Reading an antibody interface on the HicB antitoxin

The binder covers a stretch of strands, loops and adjoining helix on a type II toxin-antitoxin system HicB family antitoxin from Gammaproteobacteria. This surface mixes acidic side chains with small nonpolar patches. Nothing here is measured in a laboratory: both the structures and the effect of each substitution come from computation.

Target: MQPYLIEMLWSAEDNAYLCIAPDLPGCSAVGDTPVEAVREMQDAMTAWLEACVAMGREQPQPIAQFRRVA

Starting antibody Fv: VH: QVQLVQSGAEVRKPGASVTVSCKTSGYGFDSHSYVWVRQAPGQGLEWMGVIKRKARDQYFAQKFKGRVTLTRDTSTSTVFMELSSLRSDDTAIYYCARQMYDRVGNYVTKIILFWGQGTLVTVSS VL: DIVMTQSPLSLPVTPGEAASISCRSSQSLLDSDGYNLLDWYLQKPGQSPQLLIYLASNRFTGVPHRFSGSGSGTEFTLKISRVEAEDVGVYYCMQHLSGYTFGQGTKVEIK

Backbone model:
Amino acid sequence: MQPYLIEMLWSAEDNAYLCIAPDLPGCSAVGDTPVEAVREMQDAMTAWLEACVAMGREQPQPIAQFRRVA
Amino acid sequence: QVQLVQSGAEVRKPGASVTVSCKTSGYGFDSHSYVWVRQAPGQGLEWMGVIKRKARDQYFAQKFKGRVTLTRDTSTSTVFMELSSLRSDDTAIYYCARQMYDRVGNYVTKIILFWGQGTLVTVSS
Amino acid sequence: DIVMTQSPLSLPVTPGEAASISCRSSQSLLDSDGYNLLDWYLQKPGQSPQLLIYLASNRFTGVPHRFSGSGSGTEFTLKISRVEAEDVGVYYCMQHLSGYTFGQGTKVEIK
Repeated sequence: MQPYLIEMLWSAEDNAYLCIAPDLPGCSAVGDTPVEAVREMQDAMTAWLEACVAMGREQPQPIAQFRRVA
Repeated sequence: QVQLVQSGAEVRKPGASVTVSCKTSGYGFDSHSYVWVRQAPGQGLEWMGVIKRKARDQYFAQKFKGRVTLTRDTSTSTVFMELSSLRSDDTAIYYCARQMYDRVGNYVTKIILFWGQGTLVTVSS
Repeated sequence: DIVMTQSPLSLPVTPGEAASISCRSSQSLLDSDGYNLLDWYLQKPGQSPQLLIYLASNRFTGVPHRFSGSGSGTEFTLKISRVEAEDVGVYYCMQHLSGYTFGQGTKVEIK
């Protein structure tokens, strides 16, 4: 797996930690602790990338961390 | 990939109850919220309710309070919607859908992204 | 309850022409961070709804650039710059500021 940016934040509405990968649209995960959220996010990213392969699509490039410079 | 597969069509008489199941595959059943939306024949979409990742956190459209029960079962990765005291105007296609998150700038929002195929429930005398 | 009103309810379009769909809410959909909690869905014949636009103007991944959303507060517009045959279906706006409310739908069809 390429090194995609993972963003973690607290969701007050869900009372949970939320992970999002900006380079992987619709790829997100939730957990009661930061460690749980990251574990769920690893599964989410793996499944998301496997769906790309199954559909014959190239995996996105991990560029989101560079967009923060702008 | 996440897929939502709903139970088959149902026929009921007025006053009965119906349960529609929504089985998920892929990742993250325990960490996601599910919404229920229905569509009467020839009409638009109508939100019924949501069950959050913690099953006790449920919210309903006012129209359906008291008649809709939502449950979720981790062992089968399935969400259930029960509608009681059925009336003929409850005839509709019932959809389950999973909420996901996406980001715009520094703002995070929920989107209704993965939808089941729909379940026709017919209520007739 | 927030009431969502779409116009027109039926929109026959010649292929290659533009289409415009209006959506009005009974109250402002701006949240405290200045984002409009309004999404657009397309339901093609015989299919489940699919997300097109979220937060008034953001195209979801894979949605063609001919779709654009605009508006703020209580007035919103979905535009299709050049309608294609695959764009046939019913378009719904949906608010998610307080619960969820769909508009009545706009049926787009080729004439």

Binder residues are marked VH or VL and numbered sequentially along each chain, without an antibody numbering scheme. Unmarked residues belong to the target. Each candidate is made from, and compared with, the working design, the best one so far.

Problem. VL Ala56, in CDR-L2, has no steady contact with the target. What does VL Ala56Val do?

Solution. It is predicted to strengthen binding and enters the working design. The valine makes no steady contact either, so the effect is probably indirect. Among other shifts, VH Asp102 now meets Pro25 and VH Leu113 meets Gly26, while VH Lys110 loses its salt bridge to Asp14.

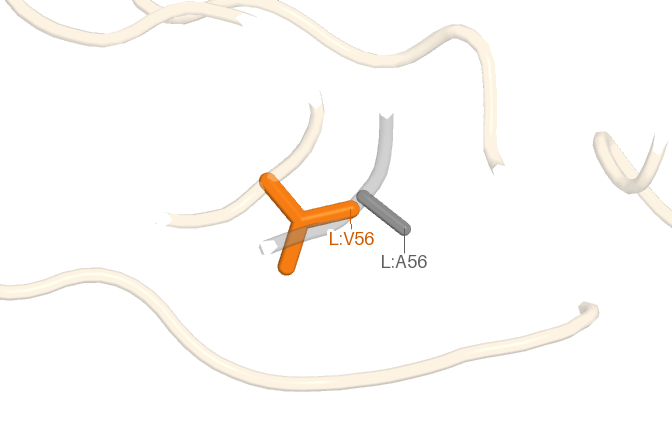
VL Ala56Val has no target residue near enough to draw; close-ups show old side chains in gray, new ones in orange and target residues in blue. Dashes in these pictures mark polar contacts in a single prediction; the text counts only contacts that most of the models share.

Problem. VH His32, in CDR-H1, hydrogen-bonds to the backbone of Ser28. What follows from VH His32Thr?

Solution. Predicted affinity is about unchanged, and the histidine stays. Threonine has no steady target contact, so the bond seems dispensable, or is offset by gains such as a salt bridge from VH Arg53 to Glu36.

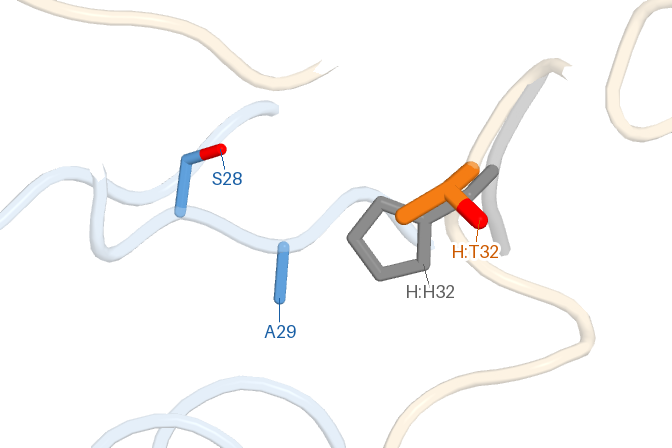
VH His32Thr beside Ser28 and Ala29.

Problem. VH Ser31, in CDR-H1, rests against Val30 and Glu40. How does VH Ser31Pro fare?

Solution. This candidate is predicted to bind more weakly and is set aside. Proline touches the same residues, but VH His32 loses its bond to Ser28 and some CDR-H3 packing disappears. A rigid, nonpolar ring may fit here less well than a small polar group.

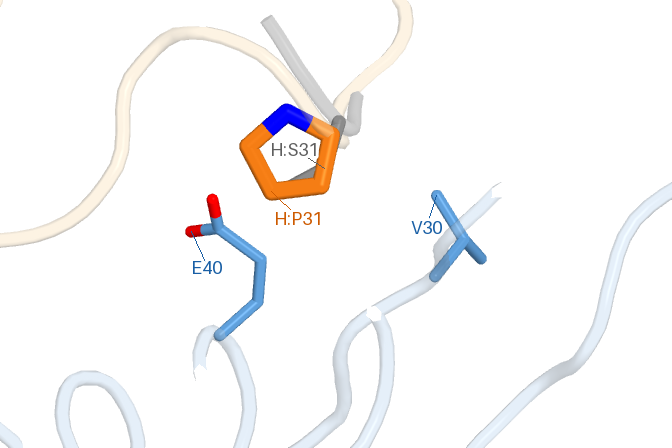
VH Ser31Pro beside Val30 and Glu40.

Problem. VH Tyr101, in CDR-H3, hydrogen-bonds to Asp14, lies against Leu18 and Ser28, and bonds to Ser28 through its backbone. What about VH Tyr101Leu?

Solution. It is predicted to weaken binding greatly, and tyrosine stays. No reliable bound arrangement emerges, so new contacts cannot be read. Leucine lacks both the broad ring and the hydroxyl, which plausibly anchor the loop together.

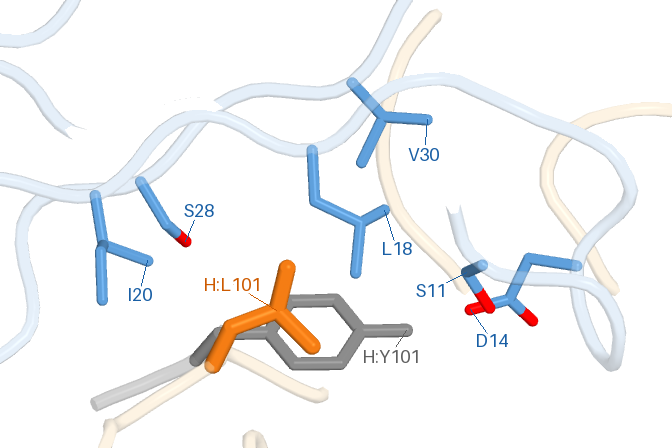
VH Tyr101Leu among Asp14, Leu18, Ile20 and Ser28.

Problem. With VH Ser31 touching Val30 and Glu40, what does VH Ser31Met do?

Solution. It is expected to reduce affinity and is dropped. Methionine keeps both contacts and reaches Glu36, while VH Arg53 comes off Val30. A long nonpolar chain probably suits these acidic neighbours poorly.

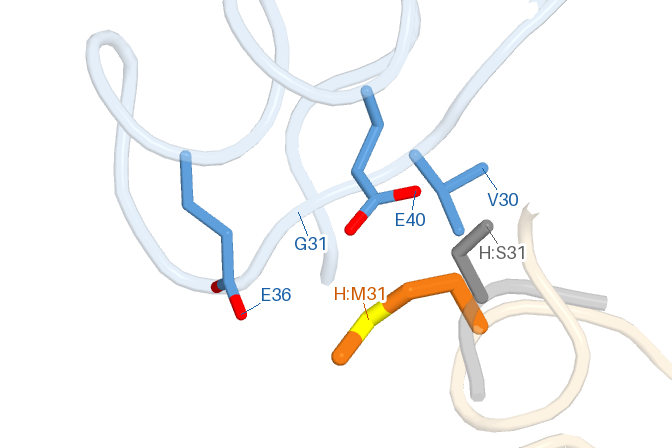
VH Ser31Met near Val30, Glu36 and Glu40.

Problem. VH Met100, in CDR-H3, only grazes Gly26 and Ser28. What is the effect of VH Met100Glu?

Solution. The candidate is predicted to bind more weakly, so methionine remains. Glutamate packs against Gly26 and hydrogen-bonds to Ser28, but the cost of bringing a negative charge onto an acidic target may outweigh these gains.

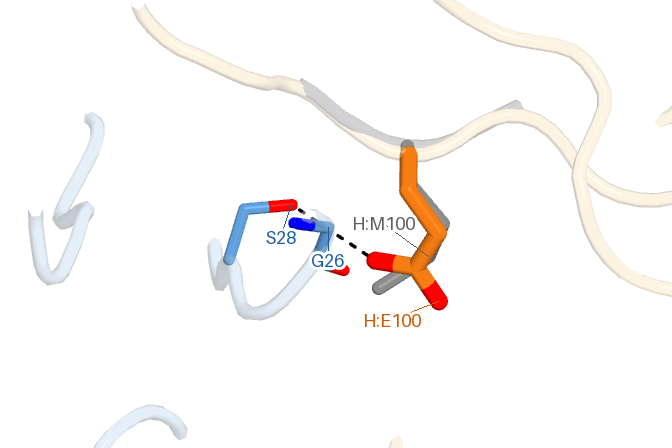
VH Met100Glu beside Gly26 and Ser28.

Problem. VH Arg53, in CDR-H2, lies against Val30 and forms a salt bridge with Asp32. How does VH Arg53His compare?

Solution. It is predicted to bind more tightly and becomes the working design. Histidine keeps Val30, adds Asp14 and hydrogen-bonds to Asp32. VH Ser31 gains a backbone-to-backbone bond with Val30 and a hydrogen bond to Glu40, and VH His32 trades Ser28 for Ala29. The compact ring may let CDR-H1 settle closer.

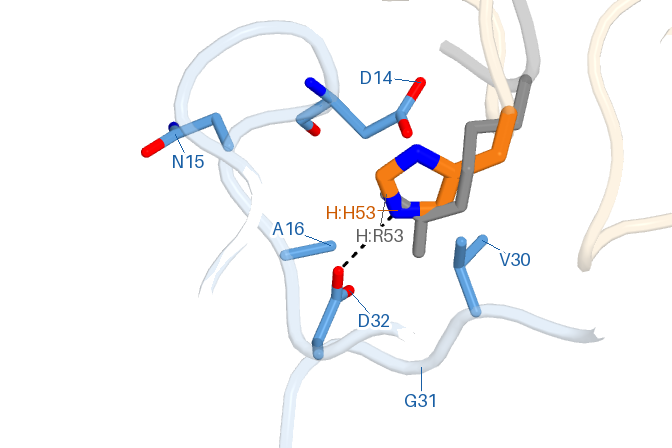
VH Arg53His among Asp14, Val30 and Asp32.

Problem. VH Val104, in CDR-H3, makes no lasting target contact. What does VH Val104Ala do?

Solution. Expected affinity stays about level, and valine is retained. Alanine also stays clear of the target, which likely explains the tolerance.

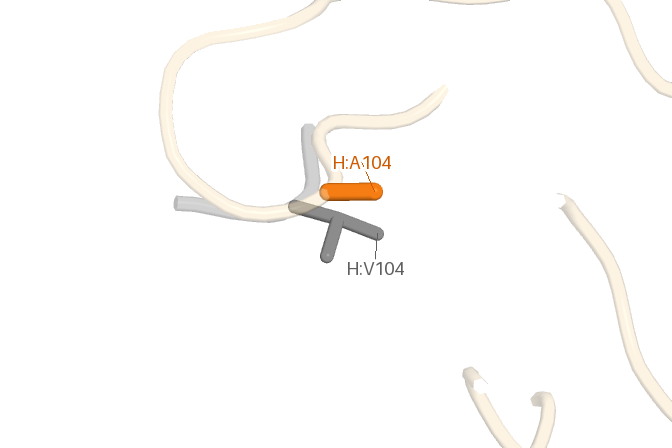
VH Val104Ala, with no target residue near enough to draw.

Problem. VH Lys54, in CDR-H2, forms salt bridges with Asp32 and Glu36. What follows from VH Lys54Tyr?

Solution. It is predicted to weaken binding and is not kept. Tyrosine hydrogen-bonds to Glu36, but the salt bridges vanish, as does the VH Ser31 backbone bond to Val30. This acidic pocket appears to prefer a positive charge.

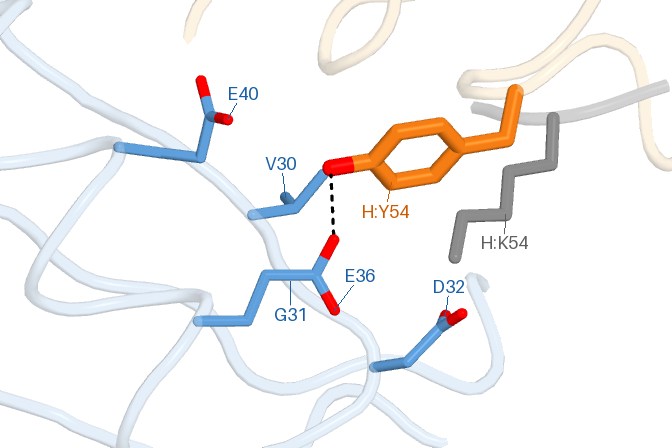
VH Lys54Tyr near Asp32, Glu36 and Glu40.

Problem. VH Ser31 now both touches and hydrogen-bonds to Val30 and Glu40. How does VH Ser31Leu fare?

Solution. It is expected to reduce affinity, so serine stays. Leucine contacts Val30, Glu36 and Glu40 without those hydrogen bonds. Together with proline and methionine, this suggests that the site favors a small polar residue.

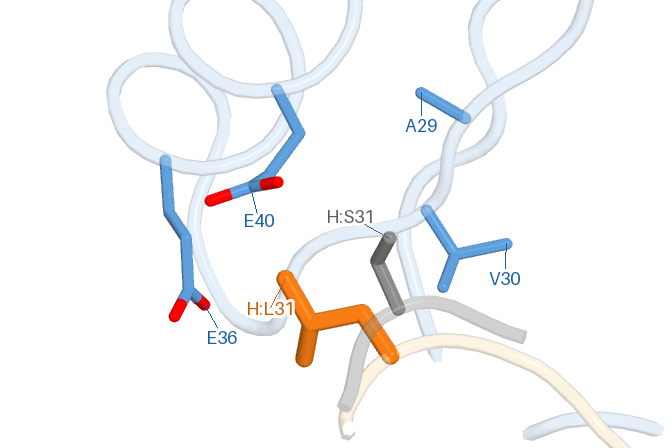
VH Ser31Leu near Val30, Glu36 and Glu40.

Problem. VH Asp102, in CDR-H3, sits against Pro25 and Gly26 and hydrogen-bonds to the Gly26 backbone. What about VH Asp102Glu?

Solution. This candidate is predicted to bind more weakly and is discarded. The hydrogen bond survives, but the packing goes, and VH Lys52 loses its salt bridge to Glu13. The longer acid may fit poorly against this target loop.

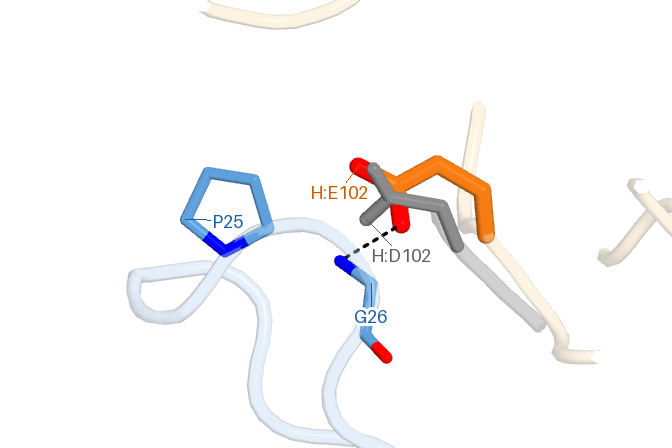
VH Asp102Glu beside Pro25 and Gly26.

Problem. VH Met100 now rests on Ser28. What does VH Met100Leu do?

Solution. Predicted binding is essentially the same, and methionine is kept. Leucine just brushes Gly26 and Ser28. Given the glutamate result, staying uncharged may matter more here than exact shape.

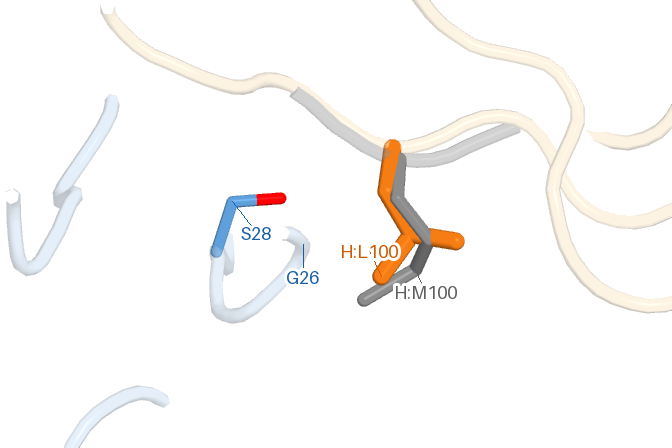
VH Met100Leu beside Gly26 and Ser28.

Problem. VH His53 touches Asp14 and Val30 and hydrogen-bonds to Asp32. What is the effect of VH His53Met?

Solution. It is predicted to weaken binding, so histidine remains. Methionine preserves the packing but not the Asp32 bond, and VH Ser31 loses its backbone bond to Val30. Since histidine also outranks arginine, the site seems to favor a donor that is compact.

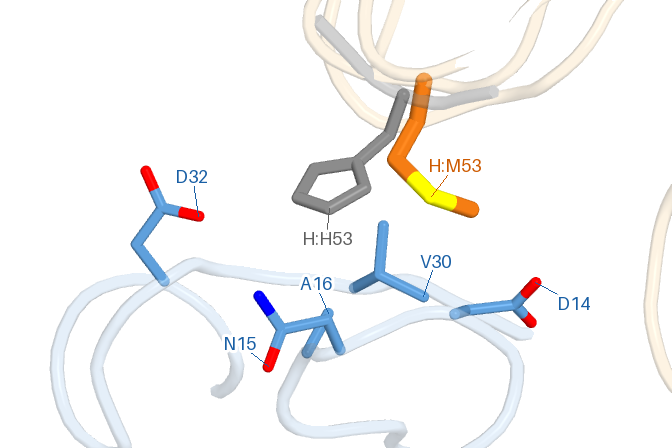
VH His53Met among Asp14, Val30 and Asp32.

Problem. VH Lys110, in CDR-H3, lies against Glu13 and forms a salt bridge with it. How does VH Lys110Tyr compare?

Solution. It is expected to reduce affinity and is left behind. Tyrosine still touches Glu13 but cannot pair with its charge, the likely cause.

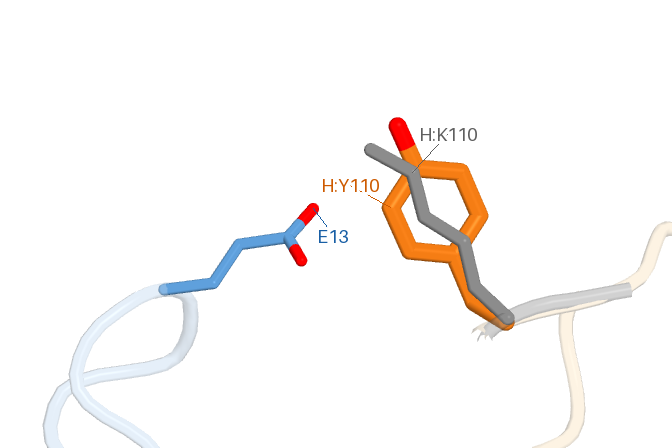
VH Lys110Tyr beside Glu13.

Problem. VH Tyr101 still engages Asp14, Leu18 and Ser28. What follows from VH Tyr101Asn?

Solution. The candidate is predicted to bind more weakly, and tyrosine stays. Asparagine keeps the Leu18 contact and the backbone bond to Ser28, but loses the Asp14 bond and the Ser28 packing. Like leucine, it is probably too short to span the site.

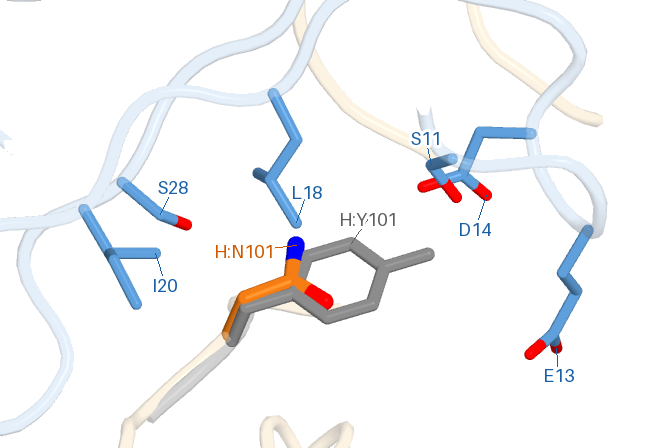
VH Tyr101Asn among Asp14, Leu18, Ile20 and Ser28.

Problem. VH Asp102 packs against Pro25 and Gly26, with a hydrogen bond to the Gly26 backbone. What does VH Asp102Thr do?

Solution. It is expected to enhance affinity greatly and joins the working design. Threonine keeps only the hydrogen bond, while VH Leu113 regains Gly26. Glutamate loses the same packing with the opposite outcome, so the gain may come from a short side chain that sheds the negative charge. The contacts alone do not explain its size.

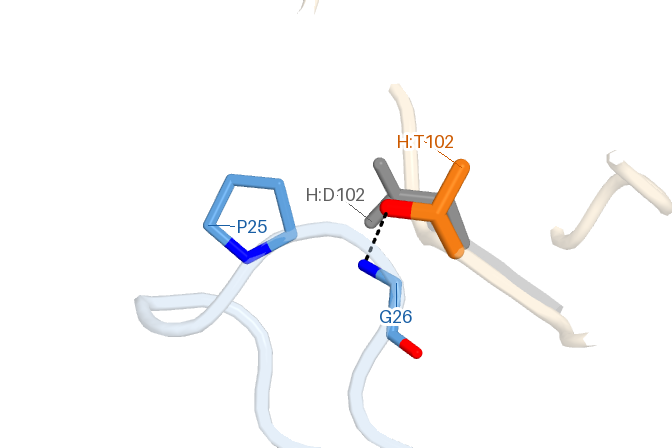
VH Asp102Thr beside Pro25 and Gly26.

Problem. VH Leu113, in CDR-H3, rests on Gly26. How does VH Leu113Phe fare?

Solution. It is predicted to weaken binding sharply, and leucine stays. Phenylalanine still meets Gly26, but VH Gln1 leaves Ala51, VH Ser31 stops packing against Val30, and VH Val108 leaves Ile20. Such scattered losses suggest that the larger ring shifts the whole binder.

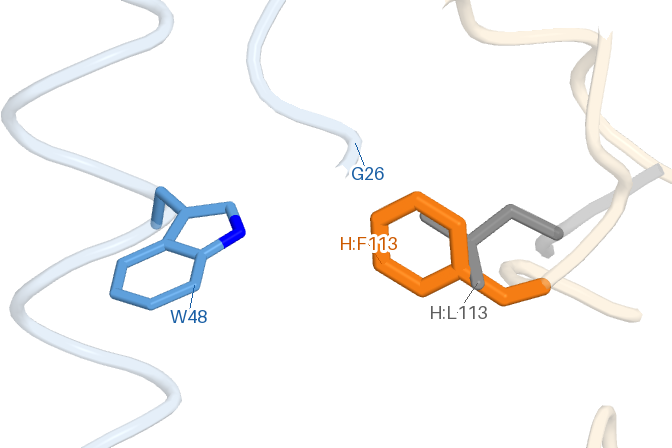
VH Leu113Phe near Gly26 and Trp48.

The best design overall carries VL Ala56Val + VH Arg53His + VH Asp102Thr. It is predicted to bind far more tightly than the start, with a confidently modelled interface.

Final design: VH: QVQLVQSGAEVRKPGASVTVSCKTSGYGFDSHSYVWVRQAPGQGLEWMGVIKHKARDQYFAQKFKGRVTLTRDTSTSTVFMELSSLRSDDTAIYYCARQMYTRVGNYVTKIILFWGQGTLVTVSS VL: DIVMTQSPLSLPVTPGEAASISCRSSQSLLDSDGYNLLDWYLQKPGQSPQLLIYLVSNRFTGVPHRFSGSGSGTEFTLKISRVEAEDVGVYYCMQHLSGYTFGQGTKVEIK

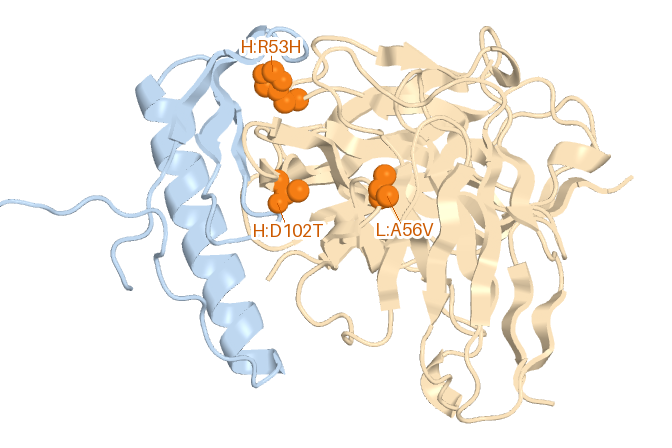
The final complex, with the target in pale blue, the binder in pale orange and side chains that differ from the start as orange spheres.

The predictions favor an interface carried mainly by the VH loops. Tyrosine at VH 101 spans Asp14, Leu18 and Ser28, while lysines at VH 54 and VH 110 pair with Asp32, Glu36 and Glu13. Around Val30, they favor compact hydrogen-bonding residues: serine at VH 31 and histidine at VH 53. Beside Gly26, they favor short, neutral threonine at VH 102, methionine or leucine at VH 100, and leucine at VH 113. Valine at VL 56 seems to help indirectly, and VH 32 and VH 104 tolerate the smaller residues tried.

They disfavor acids near Gly26, nonpolar replacements at VH 31 and VH 53, shorter residues at VH 101, tyrosine in place of either lysine, and an aromatic ring at VH 113.